# A nanobody against the delta subunit of ATP synthase

The site on ATP synthase subunit delta from Bacteroidota poses a problem of mixed chemistry. Its helices present aliphatic and aromatic side chains alongside acids and bases, so a binder has to cover oily surface while accommodating charges that are costly to remove from water.

The target sequence: MKNLRVANRYAKALLGLAQEDNFQQKAFEDMKLIYQAFNESKELKTVLKSPIVRVSKKLNIINTIFEDKIHPVTLHYLNIITRKKRAALIEGIAWEYQKIHRANLDIESVTLITTGEVDEKLNKRAMQIAKKLTKKSKIEFTHMVNPNLIGGFVLRVGDVQYDASLKRKLARMKKHLLDS

The starting nanobody: QVQLVESGGGSVQAGGSLRLSCAASGYTYEDVLLGWFRQAPGKEREGVAALDVKSGGTYYADSVKGRFTVSLDNAKNTVYLQMNSLKPEDTALYYCAAYEFDFDNDRNPKLGGYWGQGTQVTVSA

This is the structural model for those sequences.
């Protein structure tokens, strides 16, 4: 989509500036907040994409929502984009910034499935295995509980799964006994 | 090229006031954000106050709201930071910054950030 390509260029330009001035993580947090606001309000999406809504109204809405919540450079960036009649790009920019920032940090998002709470030992082992599986230096876990695991844990990366559960270990022991 | 020259730093006792100045030159666009950042030893640089030149809109960090005021003298191209009710935790190197953004070409948006050399503010108990 042509808007996605433009949004990507805008996001890359902001990330480049943010990296030079060392606020790339704050801008990432800002872009997450902005994107979440679009997810929570169909009205915001509609207004910012409307060719009929005046630029001054779009600016008022953006500043009312974000002025006290995001970095001033990020807010200034949104204001200029809106003044140039490109507010429809903002949602896409917020998405693309997050994607590029995660890629630059070599971050992989991994689902960690356990029977209960994650203690320090389990977290450390899951982290080591996740780094090996993804070949990434940084891992963000989303924790889920599955009581049907007998013990251990499962890591999920997209459609790929690493099963270090006790249930899997018992199944492997059974196979070894039958094959011997 | 954008050049930023800070002045007005110094030492003051807690509760005192200082006014920082930043003379800006060489900018090419109307859509400029002028602002103040600070960095204390061992800490990350943080935004303090900023002013959008075109709209006159201002931003303040929560830690300085009500105590600091940013303002612009367009005739002198000078941004000021009036710092009142100073606290020891305001001790830092204060930088003037300018941000220019050019979105005229969607295929090549250009964002520039420019910094002065900083001026030291020291607040003693």
């Amino acid at each position: 989509m042509k808007n996605l390509r433009v949004a990507n260029r805008y996001a890359k330009a902001l990330l480049g500036l943010a990296q030079e001035d060392n606020f790339q993580q704050k801008a990432f947090e800002d872009m997450k907040l902005i994107y979440q606001a679009f997810n929570e309000s169909k009205e915001l999406k509609t207004v910012l994409k409307s060719p009929i809504v005046r630029v001054s109204k779009k600016l008022n809405i953006i500043n009312t929502i974000f002025e006290d919540k995001i970095h001033p450079v990020t807010l200034h960036y949104l204001n200029i984009i809106t003044r140039k009649k490109r507010a429809a790009l903002i949602e896409g920019i917020a998405w693309e910034y997050q994607k590029i920032h995660r890629a630059n940090l070599d971050i992989e998002s991994v689902t960690l499935i356990t029977t209960g709470e994650v203690d320090e030992k389990l977290n450390k082992r899951a982290m080591q295995i996740a780094k090996k599986l993804t070949k990434k230096s940084k891992i963000e876990f989303t924790h889920m509980v599955n009581p049907n695991l007998i013990g251990g844990f499962v890591l999920r990366v997209g459609d790929v799964q690493y099963d270090a559960s006790l249930k899997r270990k018992l199944a492997r022991m059974k196979k070894h006994l039958l094959d011997s | 090229q954008v050049q930023l020259v800070e002045s007005g730093g110094g030492s003051v006792q807690a509760g005192g006031s200082l006014r920082l100045s930043c003379a800006a030159s060489g900018y090419t666009y109307e859509d400029v954000l002028l602002g103040w950042f600070r960095q204390a030893p061992g800490k990350e640089r943080e935004g303090v106050a900023a002013l959008d030149v075109k709209s006159g809109g201002t931003y303040y960090a929560d830690s300085v709201k009500g105590r600091f005021t940013v303002s612009l003298d367009n005739a002198k191209n000078t941004v000021y930071l009036q710092m009142n009710s100073l606290k020891p935790e305001d001790t830092a190197l204060y930088y003037c910054a300018a941000y220019e953004f050019d979105f005229d070409n969607d295929r090549n948006p250009k964002l520039g950030g420019y910094w002065g050399q900083g001026t030291q503010v020291t607040v003693s108990a």

Every structure described here, like every gain, loss or neutral effect, is a computational estimate rather than a measurement. Residues are numbered sequentially along each chain, without an antibody numbering scheme.

At the start, the binder's CDR3 lays Tyr99, Phe101, Phe103, Pro109 and Leu111 across the helices, while CDR1 and CDR2 meet the target around Pro72, His76 and Arg83. Each candidate is made from the current lead, the best design so far, and compared with it.

## The middle of CDR3

The first candidate combines Phe103His, Asp104Glu and Leu111Asp, and of the two designs, the starting one is the better predicted binder. Originally, Phe103 rests against the target's Tyr10, Tyr77, Ile80 and Ile81, Asp104 pairs with its Lys84, and Leu111 covers its Ala13, Leu14, Leu17 and Tyr77.

The candidate docks differently: His103 and Glu104 have no lasting partners, and Asp111 pairs with the target's Arg172. Losing two hydrophobic side chains is a plausible cause, although the three changes cannot be judged separately.

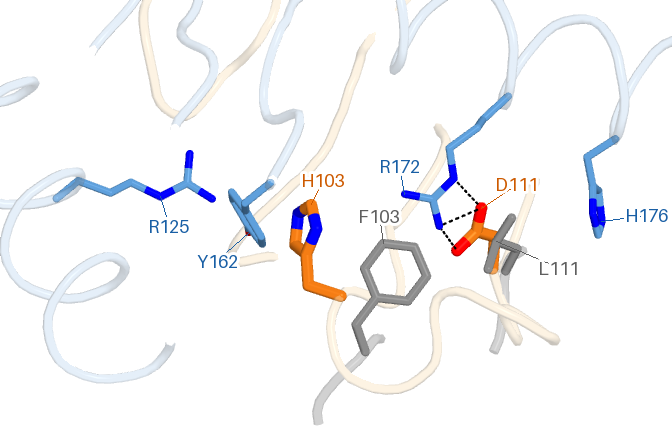
Phe103His and Leu111Asp, with the old binder overlaid on the new pose, old side chains in gray, new ones in orange, and target Arg125, Tyr162, Arg172 and His176 in blue. Dashes in these pictures mark polar contacts in a single prediction; the text goes by what most predictions agree on, which may be fewer bonds.

Carrying Asp106Glu, the nanobody is predicted to bind far less readily. Asp106 touches the target's Val6, hydrogen-bonds to its Tyr10 and forms a salt bridge with its Arg86. Glutamate keeps the charge and adds only a methylene, yet no reliable binding arrangement emerges, leaving the cause unclear.

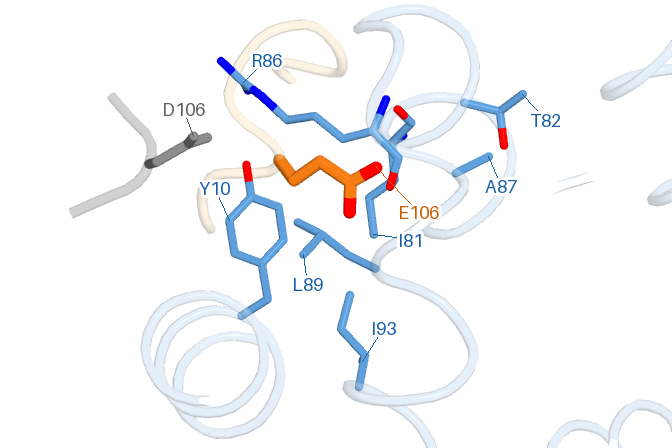
Asp106Glu overlaid on the earlier pose, with target Tyr10, Ile81 and Arg86.

The next change is Phe103Met, and the computed outcome is a steep decline. The nanobody sits differently, with methionine only grazing the target's Tyr162. Since methionine is also hydrophobic, the patch around the target's Tyr10 and Tyr77 seems to require something more, perhaps the flat, rigid shape of a phenyl ring.

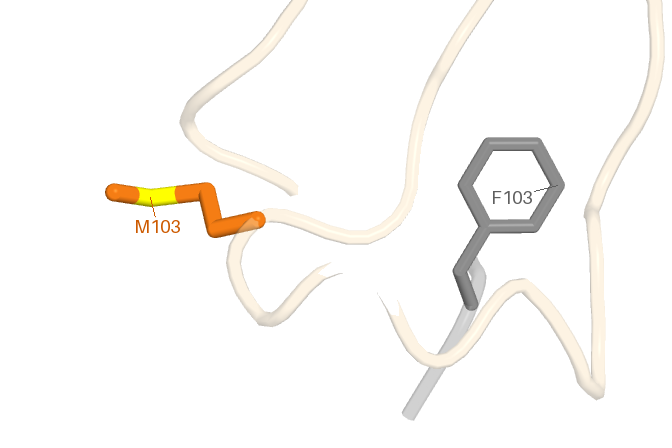
Phe103Met, with the old binder overlaid on the new pose.

Phe101Leu, Phe103Lys and Leu111Tyr together are expected to make a far poorer binder than the current lead. All three alter the hydrophobic center, where Phe101 lies against the target's Leu17, Val73, His76, Tyr77 and Ile80. The candidate cannot be placed with confidence. A lost ring, a charge in an oily patch and added bulk could each contribute.

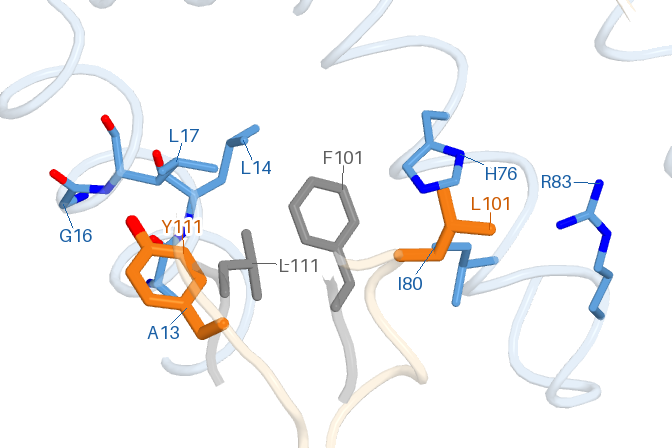
Leu111Tyr and Phe101Leu overlaid on the earlier pose, with target Ala13, Leu14, Leu17, His76 and Ile80.

## CDR2 and the flank of CDR3

With Gly57Arg in place, predicted binding is stronger than for the current lead. Glycine makes no lasting contact, whereas arginine lies along the target's Asn63 and forms a salt bridge with its Glu67. The long cationic side chain apparently extends the interface to an available acid. This candidate becomes the current lead.

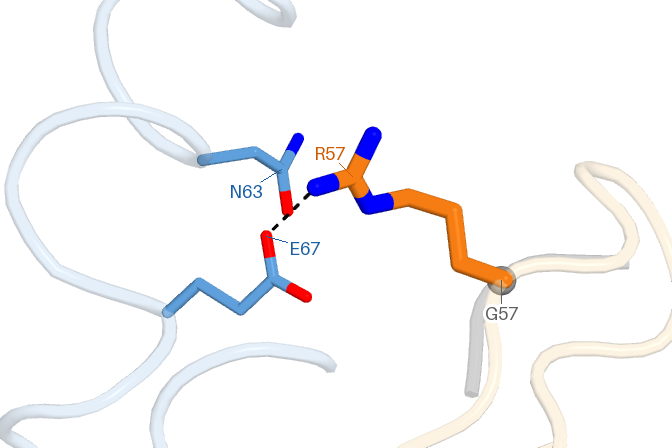
Gly57Arg beside target Asn63 and Glu67.

Between the current lead and its Pro109Ile variant, neither is the better predicted binder. Proline contacts the target's Arg9 and Tyr10, and isoleucine keeps both while adding Ala13. Either nonpolar side chain seems adequate, and proline stays.

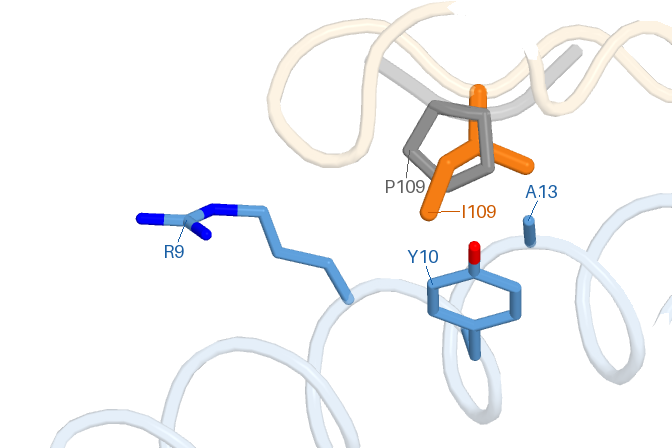
Pro109Ile beside target Arg9, Tyr10 and Ala13.

Given Arg57Thr, the nanobody is modelled as binding less readily. Short, neutral threonine only brushes the target's Glu67, giving up the salt bridge and the contact with Asn63, which supports the proposed role of arginine. Farther away, the binder's Asp106 also loses its bonds to target Tyr10 and Arg86. Arg57 is retained.

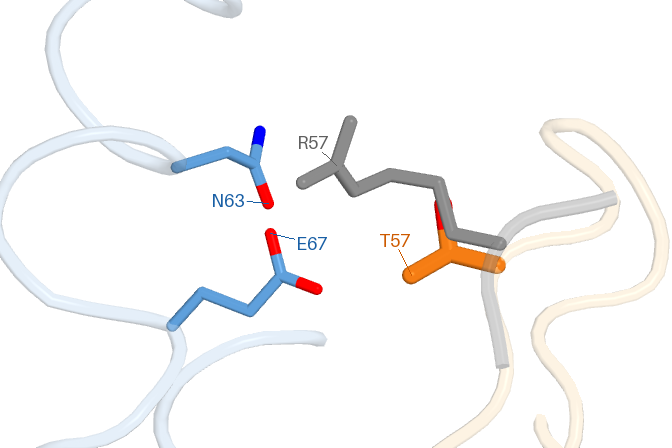
Arg57Thr beside target Asn63 and Glu67.

Another candidate introduces Asp106Gln, and predicted binding is essentially unchanged. The salt bridge to the target's Arg86 disappears, but glutamine still leans on that residue and has a backbone hydrogen bond with target Tyr10. A negative charge therefore appears dispensable here. The change is not carried forward.

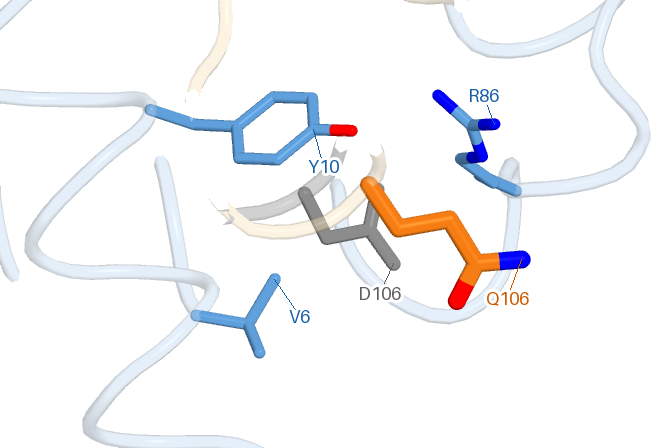
Asp106Gln beside target Val6, Tyr10 and Arg86.

Asp106Trp is expected to give a much poorer binder than the current lead. Aspartate fits beside the target's Val6, Tyr10 and Arg86, whereas tryptophan yields no dependable model of the complex. The indole may be too bulky for this polar edge.

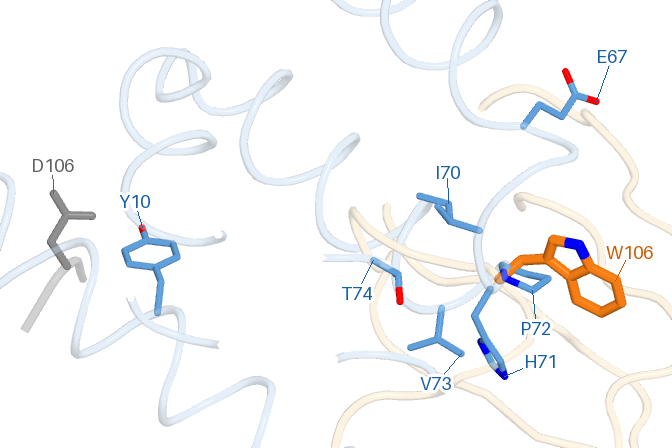
Asp106Trp overlaid on the earlier pose, with target Tyr10, Glu67, His71 and Pro72.

## The binder's interface tyrosines

With Tyr99Asn in place, computed binding is far weaker. Tyrosine contacts the target's Leu17 and Val73 and hydrogen-bonds to its Asp21. Asparagine keeps the hydrogen bond and the Leu17 contact but loses Val73, and contacts shift in CDR1 and CDR2. The ring's broad surface probably supplies something that the hydrogen bond alone cannot.

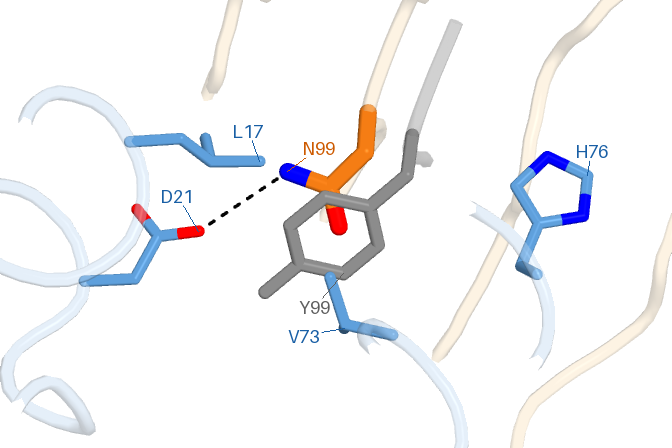
Tyr99Asn beside target Leu17, Asp21, Val73 and His76.

When Tyr59Arg is set against the current lead, neither is predicted to bind better. Tyrosine rests on the target's Glu67, Pro72 and Leu75. Arginine keeps the first two contacts and hydrogen-bonds to the target backbone at Glu67 and Ile70. New polar bonds may offset lost packing, and Tyr59 stays.

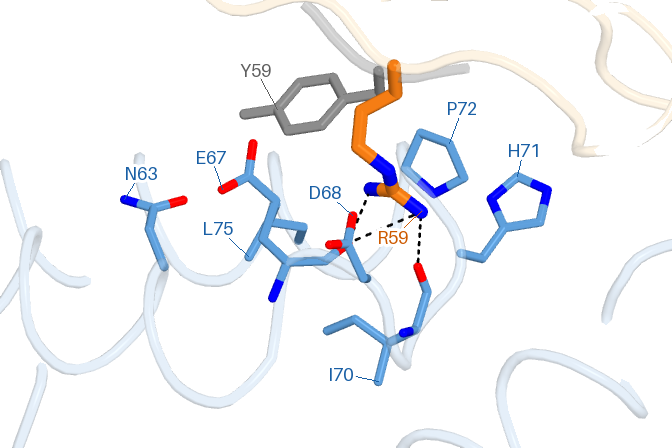
Tyr59Arg beside target Glu67, Ile70, Pro72 and Leu75.

## Along CDR3, between the target's Asp21 and Arg86

Bearing Gly113Ser, the nanobody is predicted to bind more readily. Glycine only skims the target's Leu17 and Asp21, while serine hydrogen-bonds to Asp21. A small hydroxyl side chain seems well suited to that carboxylate. Ser113 joins Arg57 in the current lead.

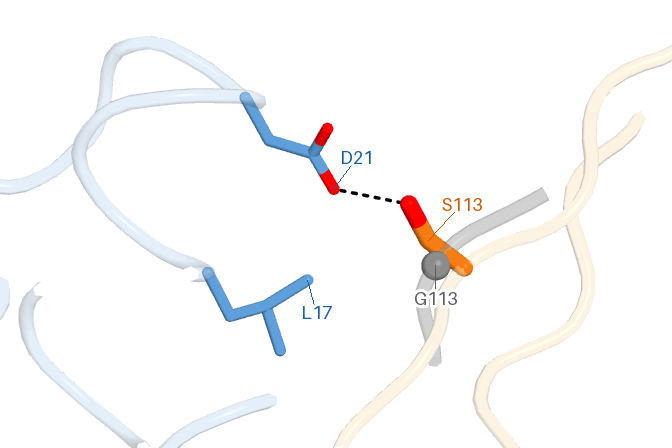
Gly113Ser beside target Leu17 and Asp21.

The change Phe103Ser follows, and the computed outcome is a large decline, with no trustworthy placement on the target. Serine is presumably too small and polar to replace a ring lying among the target's Tyr10, Tyr77, Ile80 and Ile81.

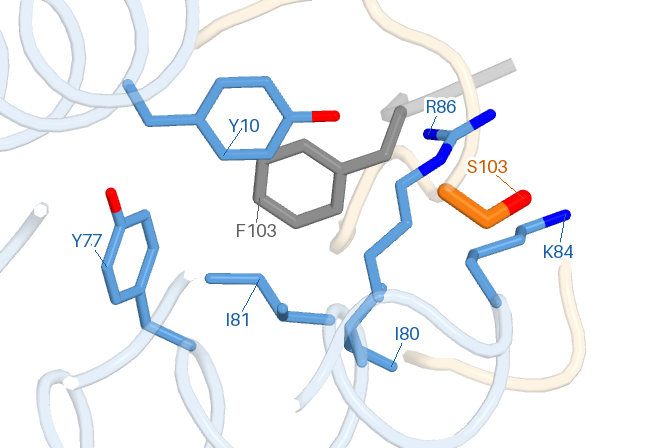
Phe103Ser overlaid on the earlier pose, with target Tyr10, Tyr77, Ile80 and Ile81.

Ser113Thr is expected to make a poorer binder than the current lead. Both residues hydrogen-bond to the target's Asp21, and the candidate even gains contacts elsewhere, so the contacts do not explain the loss. Serine is kept.

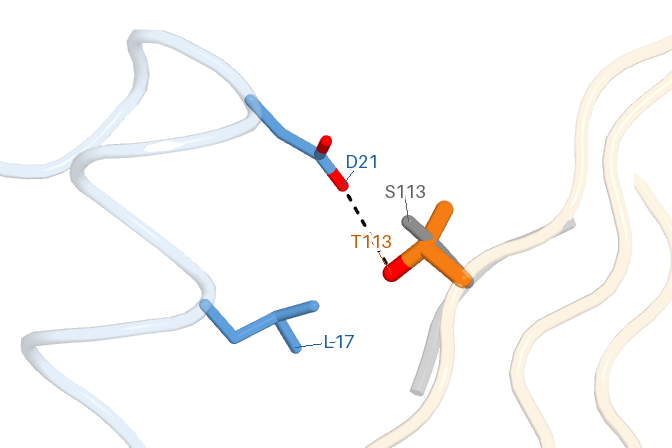
Ser113Thr beside target Leu17 and Asp21.

With Asp106Glu, Arg107Glu and Gly112Lys in place, predicted binding is stronger, and all three are carried forward. In the preceding lead, Asp106 makes only glancing contacts, whereas Glu106 rests against the target's Arg86 and has a backbone hydrogen bond with its Tyr10. Position 112 just grazes the target's Leu17 both before and after.

Arg107 lies near the target's Arg9, and Glu107 lightly touches its Lys2, Val6 and Arg9, so the charge reversal may relieve repulsion. No single change can take the credit, however. Asp106Glu alone is strongly unfavorable in the starting design, which suggests that its effect depends on the surrounding sequence.

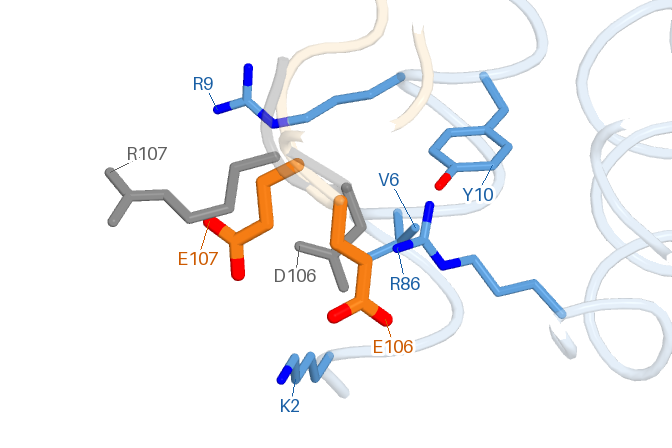
Asp106Glu and Arg107Glu beside target Lys2, Val6, Arg9, Tyr10 and Arg86.

Of the current lead and its Phe103Tyr variant, the lead is the better predicted binder. Tyrosine contacts the target's Ile80 and Lys84 but gives up Tyr10, Tyr77, Ile81 and the backbone hydrogen bond with Arg86. The binder's Asp104 also loses its salt bridge to Lys84. The added hydroxyl is probably hard to accommodate and displaces the ring.

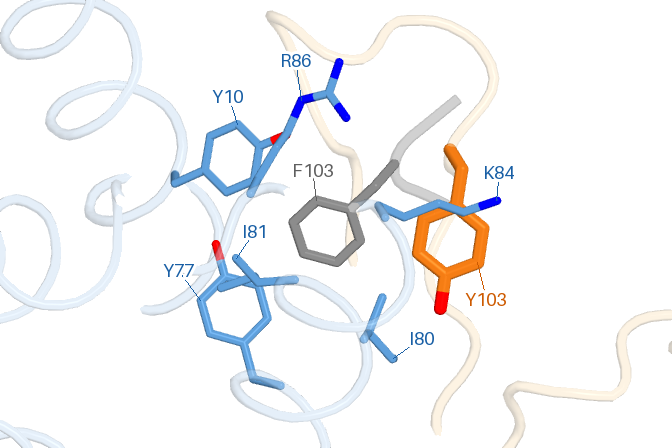
Phe103Tyr beside target Tyr10, Tyr77, Ile80, Ile81, Lys84 and Arg86.

## The interface as a whole

The best design carries Gly57Arg, Asp106Glu, Arg107Glu, Gly112Lys and Gly113Ser. It is predicted to bind far better than the starting nanobody, and its interface is modelled with confidence.

Its sequence: QVQLVESGGGSVQAGGSLRLSCAASGYTYEDVLLGWFRQAPGKEREGVAALDVKSGRTYYADSVKGRFTVSLDNAKNTVYLQMNSLKPEDTALYYCAAYEFDFDNEENPKLKSYWGQGTQVTVSA

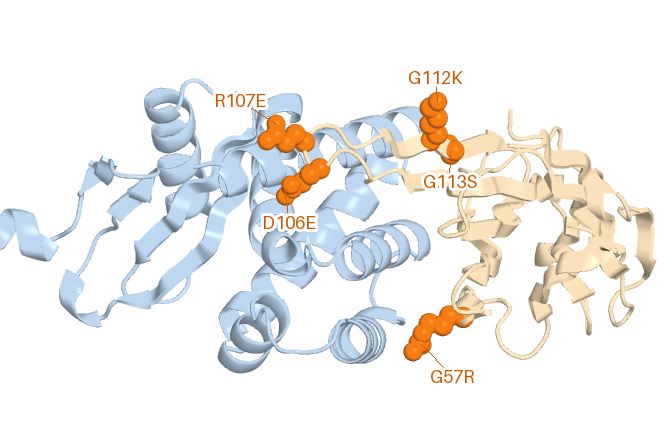
The final complex, with the target in pale blue, the binder in pale orange and the side chains that differ from the start as orange spheres.

The predictions favor a binder that keeps the hydrophobic center of CDR3 intact. Position 103 calls for phenylalanine, with methionine, serine and even tyrosine falling short, and position 99 strongly prefers tyrosine to asparagine. Phe101 and Leu111 cover the same surface and seem worth preserving, although they are changed only in combinations.

Around this center, the predictions favor polar groups matched to the target's charges: arginine at 57 for Glu67, serine at 113 for Asp21, and Glu106 and Glu107 near the basic edge, taken as a set with Lys112. There is some latitude for arginine at 59, isoleucine at 109 and glutamine at 106. The models disfavor threonine at 57 or 113, tryptophan at 106, Asp106Glu on its own, and small or charged replacements for the central hydrophobic side chains.